# Nanobody design against a bacterial 5-hydroxyisourate hydrolase

The target is a bacterial 5-hydroxyisourate hydrolase.

Target sequence: MSAITTHVLDTSRGCPASGVLVVLEVGDDGGYREVGRGTTDGDGRQKGLLPPGERPLQGRYRLTFHTGAYYAALGCESFYPTVSILFEIRDPAQHHHVPLLLSPHGYTTYRGS

Starting nanobody, numbered sequentially along the chain: QVQLQESGGGLVQAGGSLRLSCAASGRTSGIILIGWFRQAPGKEREFVATVKVRLGRIVYADFVKGRFTLSRDNAKNMVYLQMNSLKPEDTAVYYCGALAPVSEDDPDDLAFYWGQGTQVTVSS

Folding the sequences together gives this model.
């Protein structure tokens, strides 16, 4: 299992959001550098943003979800071209799950514990 | 897991009213979002009204335009949809839907749960 995972759920359609491009970046001295990408699977999950068994370094990370393209492919108007979530890894040994509850004009993210 | 049972559908004339009920049972304490969706013949399922359980925030689809009201009875684990001023285009199967964890062991592993649906038919 990758150390960073996500789950995208389309609350306006009541289904997983499949085929959403997700880009993972790590922060450094004034910027963000891409370290992984992939699309969500049929269950709305992306589990392979980092190689299996790889522990991320402590630091700041940014996940960018290409939600505008997702709704555009469905013929649906939406407000956000992308959704970006900045988070911090303080303990690289912990698993980090960053979910997205998505609708055309709103979203929610949270950490479960 | 979460089990949902709808009732209250039926045949009604245009301009009429119906009240749909959804009884939630099983592991209801983990429900994040619950509400009503509908599916008309030849169309995809679309949300009608949902509520985020912990915050109590209700969101309605644009086509509702004040005609429908979602309410809850938390003590009975019931969710209602009062539908007024019904139109023929409201004809659909109405589903109670909930977003909840698949298991207690992984509260981040969410899925949608559905009832069997209740038919609403609005005649002109």
């Amino acid at each position: 299992m990758s150390a960073i995972t996500t789950h995208v759920l389309d609350t306006s359609r009541g289904c997983p959001a499949s085929g959403v491009l997700v880009v993972l970046e790590v922060g450094d001295d004034g910027g963000y550098r891409e370290v992984g990408r992939g699309t969500t699977d049929g269950d709305g999950r992306q589990k392979g943003l980092l190689p299996p068994g790889e522990r991320p370094l402590q630091g700041r990370y940014r996940l960018t979800f290409h939600t505008g393209a997702y709704y555009a492919a469905l013929g649906c108007e939406s407000f956000y071209p992308t959704v970006s979530i900045l988070f911090e890894i303080r303990d690289p040994a912990q698993h980090h799950h960053v979910p997205l509850l998505l609708s055309p004009h709103g979203y929610t993210t949270y950490r479960g514990s | 897991q979460v089990q949902l049972q709808e009732s209250g559908g039926g045949l009604v004339q245009a301009g009429g009213s119906l009240r749909l009920s959804c009884a939630a049972s099983g592991r209801t304490s983990g429900i994040i979002l619950i509400g009503w969706f509908r599916q008309a013949p030849g169309k995809e399922r679309e949300f009608v009204a949902t509520v985020k359980v912990r915050l109590g925030r209700i969101v309605y689809a644009d086509f509702v335009k004040g005609r429908f009201t979602l309410s809850r009875d938390n003590a009975k684990n019931m969710v209602y949809l009062q539908m007024n001023s019904l139109k023929p285009e409201d004809t659909a199967v109405y589903y109670c839907g909930a977003l909840a964890p698949v298991s207690e062991d992984d509260p981040d592993d969410l899925a949608f749960y559905w009832g069997q649906g209740t038919q609403v038919t609005v005649s002109s």

All structures and effects described here come from computation, and none was measured at the bench.

1. What happens with glutamate in place of the binder's Asp109 and leucine in place of its Phe112? Both sit in CDR3, where Asp109 forms a salt bridge with target Arg45 and Phe112 packs against target Leu9, Gly14 and Cys15. The pair is expected to reduce affinity sharply, so the starting design remains the incumbent, the best design so far. No reliable bound structure emerges. The longer acid may misplace its charge, or leucine may be a poor stand-in for a flat ring, but this variant cannot separate the two.

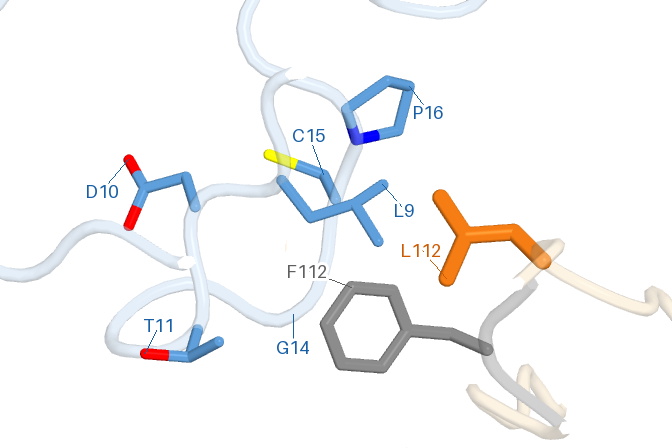
Leucine in place of Phe112 near target Leu9, Gly14 and Cys15, with the old side chain gray, the new one orange and target residues blue. The close-ups each come from a single predicted structure, whose polar contacts are dashed; the discussion ignores those that don't recur across predictions.

2. How does tyrosine do in place of the binder's Phe112, the ring lying on target Leu9, Gly14 and Cys15? It is expected to reduce affinity and is not kept. Tyr112 still touches Gly14 and Cys15 and adds a hydrogen bond to the backbone of target Asp10, but it loses Leu9. Binder Leu99 also comes off target Leu101. Accommodating the hydroxyl probably shifts the ring, and the new bond does not appear to repay the lost packing.

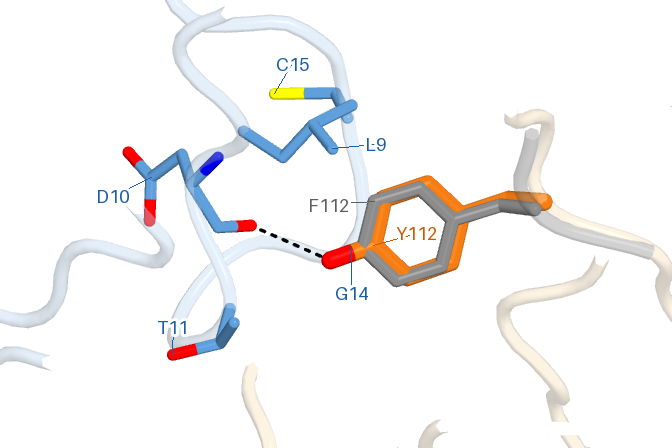
Tyrosine in place of Phe112, with target Leu9, Asp10, Gly14 and Cys15.

3. What about arginine in place of Leu99 together with glycine in place of Asp109, both in the binder's CDR3? Leu99 rests on target Leu9 and Leu101, and Asp109 pairs with target Arg45. A large reduction in affinity is expected, and the incumbent stays. The variant cannot be placed on the target with confidence. It brings a charge to a nonpolar patch and removes a salt bridge, either of which could be responsible.

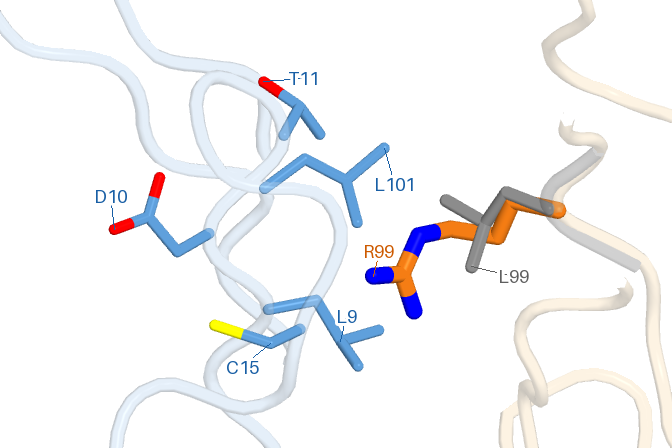
Arginine in place of Leu99, overlaid on the earlier design's pose near target Leu9 and Leu101.

4. Can histidine serve in place of the binder's Phe112, against target Leu9, Gly14 and Cys15? This substitution is expected to reduce affinity greatly and is dropped. The prediction settles on no dependable binding arrangement. Histidine is aromatic, but it is smaller and more polar than phenylalanine, which suggests that the site needs a hydrophobic surface as well as a ring.

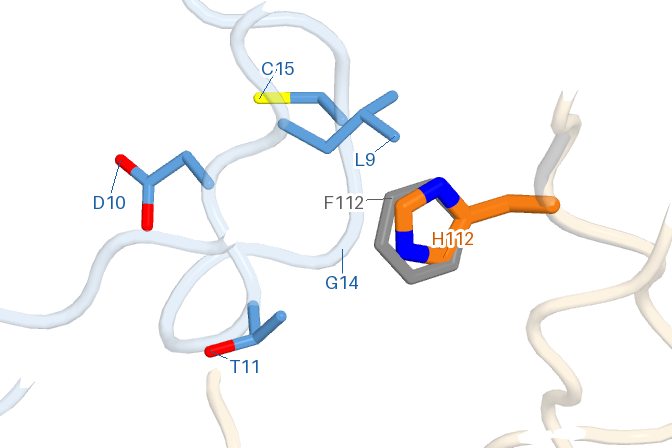
Histidine in place of Phe112, superimposed on the earlier design's pose beside target Leu9, Gly14 and Cys15.

5. What does serine do in place of Arg54, a residue in the binder's CDR2 with no lasting target contact? It is expected to enhance affinity, and the variant becomes the incumbent. Ser54 makes no steady contact either, although nearby binder Lys52 now packs against target Thr108. Removing a long, charged neighbor may help the loop settle, but any such effect is indirect.

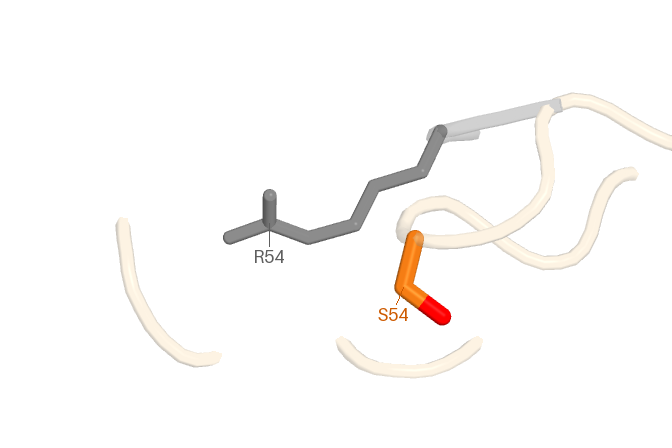
Serine in place of Arg54, with no target residue close enough to draw.

6. What follows from serine in place of the binder's Phe112, which covers target Leu9, Gly14 and Cys15? Affinity is expected to fall steeply, so the incumbent keeps phenylalanine. No trustworthy complex is predicted. A short, polar side chain presumably leaves bare most of the surface that the ring buried.

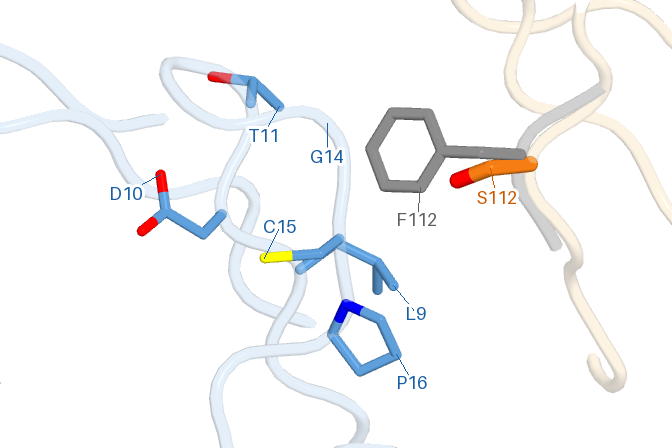
Serine in place of Phe112, overlaid on the earlier design's pose near target Leu9, Gly14 and Cys15.

7. How does the binder fare with aspartate in place of Leu99, its CDR3 contact with target Leu9 and Leu101? The expected effect is a severe reduction in affinity, and leucine stays. Again the binding arrangement is too uncertain to interpret. Burying a carboxylate against leucines would strip away its water without supplying a partner. Together with variant 3, this suggests that position 99 is a poor home for a charge of either sign.

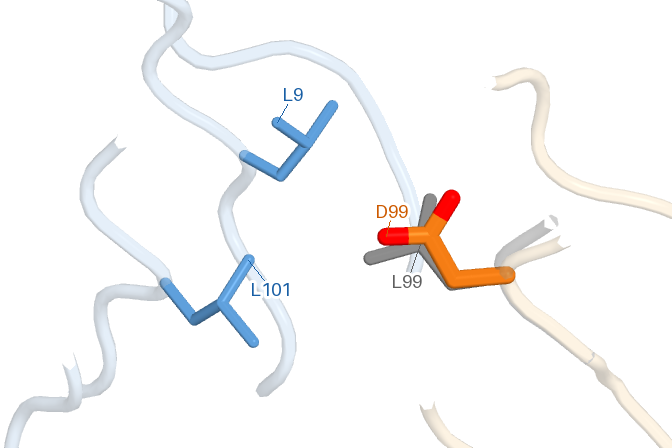
Aspartate in place of Leu99, set on the earlier design's pose next to target Leu9 and Leu101.

8. Does anything change with asparagine in place of Gly56, a binder CDR2 residue that has no steady hold on the target? Affinity is expected to stay about the same, and the incumbent is retained. Asn56 gains no regular contact. The position seems to have room for a small polar side chain without giving it anything to bind.

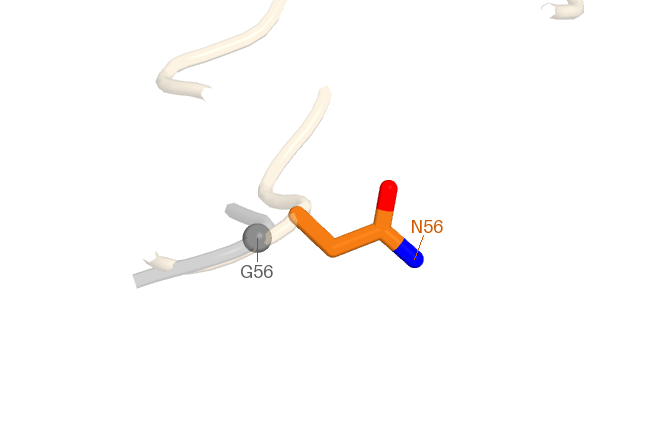
Asparagine in place of Gly56, with no target residue within drawing range.

9. What is the effect of tyrosine in place of Lys52, the binder CDR2 residue that packs against target Thr108? The substitution is expected to enhance affinity and joins Ser54 in a new incumbent. Tyr52 packs on target Leu101, while binder Arg57 gains a hydrogen bond to target Thr108. The benefit may come from the ring meeting a hydrophobic neighbor, from the new arginine contact, or from shedding lysine's positive charge.

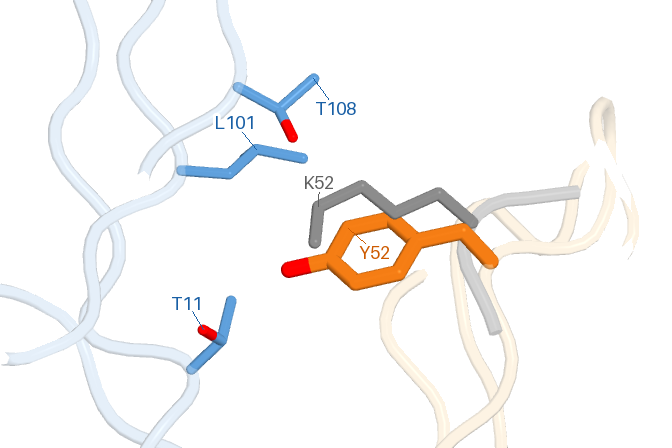
Tyrosine in place of Lys52, with target Thr11, Leu101 and Thr108.

10. What if asparagine stands in place of the binder's Asp109, the salt-bridge partner of target Arg45? Little change in affinity is expected, so the incumbent keeps aspartate. Asn109 hydrogen-bonds to Arg45 and packs against it. A neutral group of similar shape can apparently do the job, implying that the negative charge is not essential here.

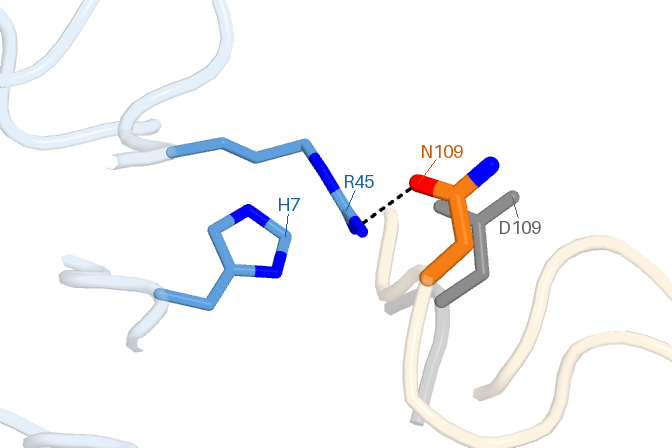
Asparagine in place of Asp109, with target His7 and Arg45.

11. What comes of phenylalanine in place of the binder's Asp108 and threonine in place of its Asp109? In CDR3, Asp108 packs against target His97, Gly112 and Ser113 and hydrogen-bonds to the Ser113 backbone, while Asp109 pairs with target Arg45. Together the substitutions are expected to reduce affinity substantially, and neither is kept. Phe108 packs on target His95 and His97 and makes backbone hydrogen bonds to target His7 and His97, but leaves Gly112 and Ser113. Thr109 hydrogen-bonds to and packs on Arg45, and binder Leu110 gains packing and a backbone hydrogen bond with His7. Losing the hold on the target's C-terminal end may outweigh these additions, although neither substitution is tested alone.

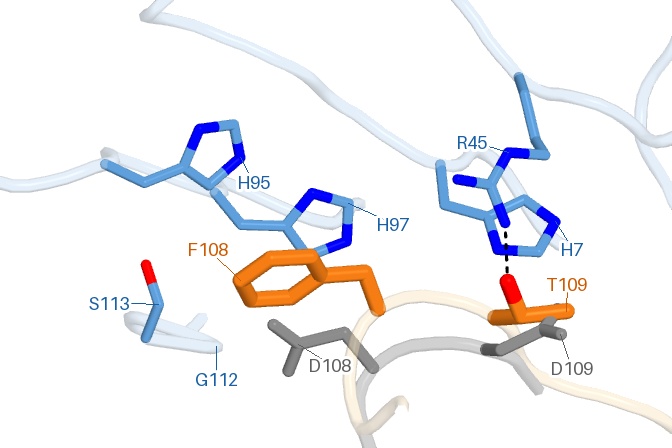
Phenylalanine in place of Asp108 and threonine in place of Asp109, with target His7, Arg45, His95, His97, Gly112 and Ser113.

12. How does arginine behave in place of the binder's Asp108, which touches target His97, Gly112 and Ser113 and bonds to the Ser113 backbone? A large drop in affinity is expected, leaving the incumbent unchanged. Arg108 still packs on Gly112 and Ser113 and forms hydrogen bonds with target Tyr110 and the backbone of target Arg111. However, the His97 contact and the Ser113 bond disappear, as does the bond from binder Arg57 to target Thr108. Like variant 11, this suggests that a short acid fits here better than a bulky side chain.

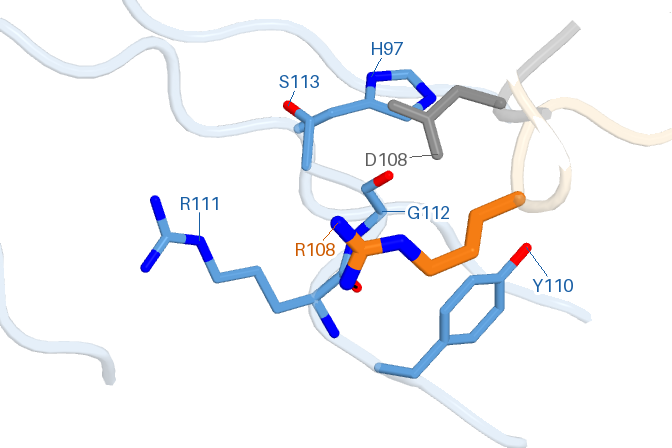
Arginine in place of Asp108, with target His97, Tyr110, Arg111, Gly112 and Ser113.

13. What happens with phenylalanine in place of the binder's Tyr52 and tryptophan in place of its Phe112? Tyr52 lies against target Leu101, and Phe112 against target Leu9, Gly14 and Cys15. The combination is expected to reduce affinity and is set aside. Phe52 packs on target Leu101 and Thr108. Trp112 packs on target Thr11, Gly14 and Cys15 and hydrogen-bonds to the Cys15 backbone, but loses Leu9. That loss echoes Tyr112 and hints that larger rings sit differently, though the change at position 52 could also contribute.

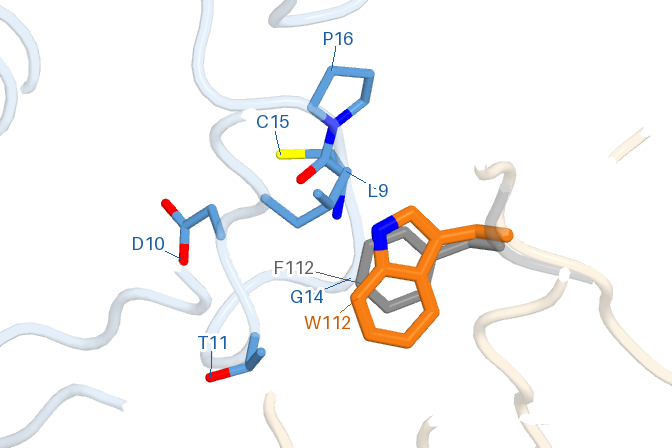
Tryptophan in place of Phe112, with target Leu9, Thr11, Gly14 and Cys15.

14. What about glutamate in place of Tyr52 and asparagine in place of Gly56, both in the binder's CDR2? Tyr52 packs on target Leu101, whereas Gly56 has no consistent contact. This pair is expected to enhance affinity, and both substitutions enter the incumbent. Glu52 hydrogen-bonds to target Thr108 and packs against it, Asn56 still has no steady partner, and binder Leu99 loses its contact with target Leu101. Since Asn56 alone made little difference in an earlier design, glutamate is the likelier cause. Its carboxylate can accept a hydrogen bond from a threonine hydroxyl. The starting Lys52 also bonded to Thr108, however, so charge or geometry may matter too.

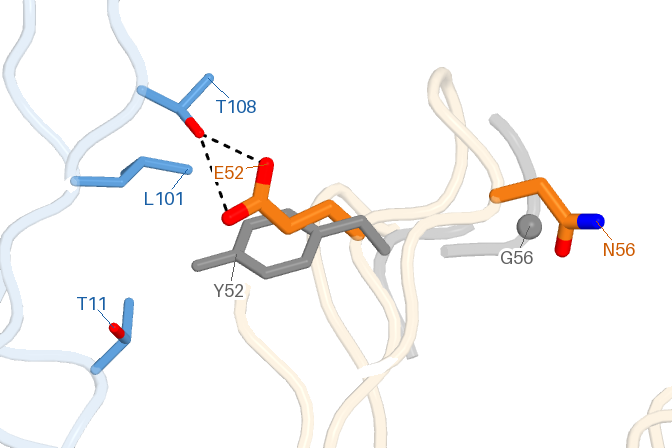
Glutamate in place of Tyr52 and asparagine in place of Gly56, with target Thr11, Leu101 and Thr108.

15. With CDR2 altered, how does serine do in place of the binder's Phe112, still packed on target Leu9, Gly14 and Cys15? As in variant 6, it is expected to reduce affinity drastically, and the incumbent stands. No credible bound structure is found. The CDR2 changes seem unable to make up for the missing ring.

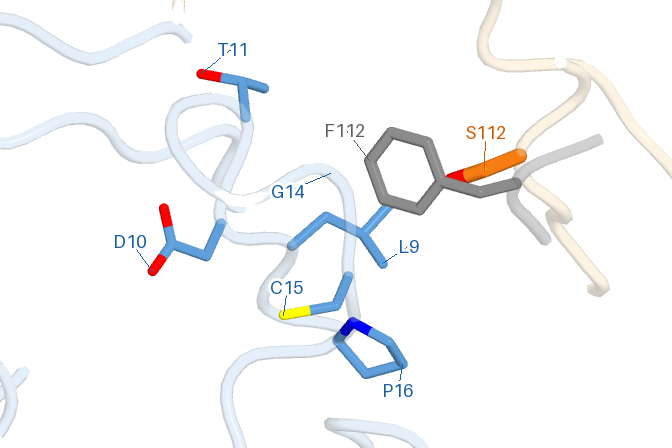
Serine in place of Phe112, with target Leu9, Gly14, Cys15 and Pro16.

16. What results from alanine in place of Leu33, the binder CDR1 residue that packs against target Thr11? Affinity is expected to be much lower, so leucine is retained. Ala33 has no steady target contact. In addition, the binder's framework Phe47 loses its backbone-to-backbone hydrogen bond with target Ser12, and binder Asp108 no longer packs on target Gly112. Leucine's reach probably helps seat the target loop containing Thr11 and Ser12, supporting contacts beyond its own.

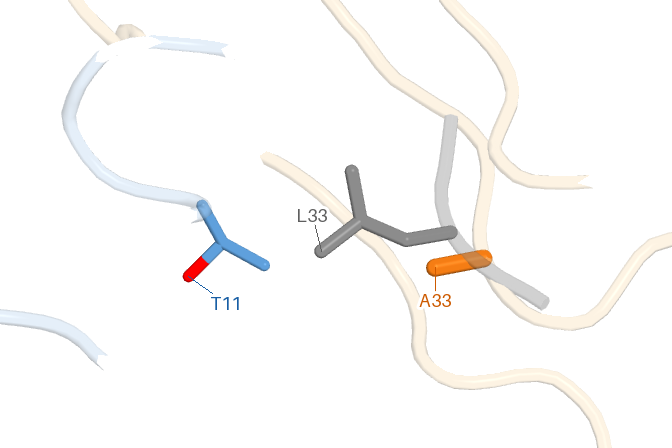
Alanine in place of Leu33, beside target Thr11.

17. How does glutamine fare in place of the binder's Phe112, on target Leu9, Gly14 and Cys15? It is expected to reduce affinity heavily and is not adopted. The model offers no convincing placement on the target. Glutamine reaches farther than serine, but its flexible, polar side chain is probably no substitute for a rigid hydrophobic face.

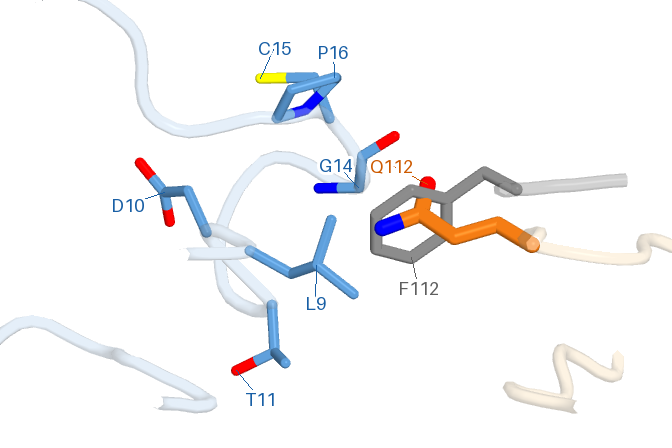
Glutamine in place of Phe112, with target Leu9, Gly14, Cys15 and Pro16.

The best design overall is variant 14, with glutamate in place of Lys52, serine in place of Arg54 and asparagine in place of Gly56. Its interface is predicted with confidence, and its affinity is expected to be far higher than that of the starting design.

Final nanobody sequence: QVQLQESGGGLVQAGGSLRLSCAASGRTSGIILIGWFRQAPGKEREFVATVEVSLNRIVYADFVKGRFTLSRDNAKNMVYLQMNSLKPEDTAVYYCGALAPVSEDDPDDLAFYWGQGTQVTVSS

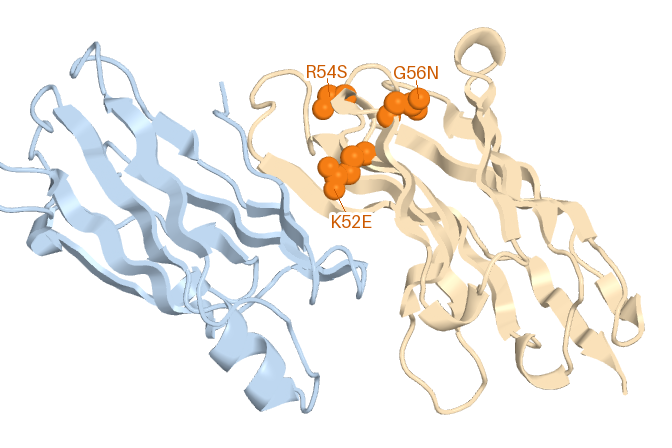
The final complex, with the target pale blue, the binder pale orange and the side chains that differ from the start as orange spheres.

Against this target, the predictions favor a hydrophobic center made of binder Phe112 on target Leu9, Gly14 and Cys15, binder Leu99 on target Leu9, and binder Leu33 on target Thr11. The binder's framework adds Phe37 and Trp114 on target Gly14, Phe47 on target Ser12, and a salt bridge from Glu44 to target Arg13, although none of these positions was varied.

Around that center, the predictions favor well-placed polar groups on the binder: a short acid at 108 for target His97, Gly112 and Ser113, and aspartate or asparagine at 109 for target Arg45. In CDR2, they favor glutamate at 52, which joins Arg57 in bonding to target Thr108, and serine over arginine at 54, while 56 accepts glycine or asparagine. They argue against polar, smaller or larger replacements for the binder's Phe112, a charge at 99, a shortened side chain at 33 and a bulky one at 108, even where the substitution brings new hydrogen bonds.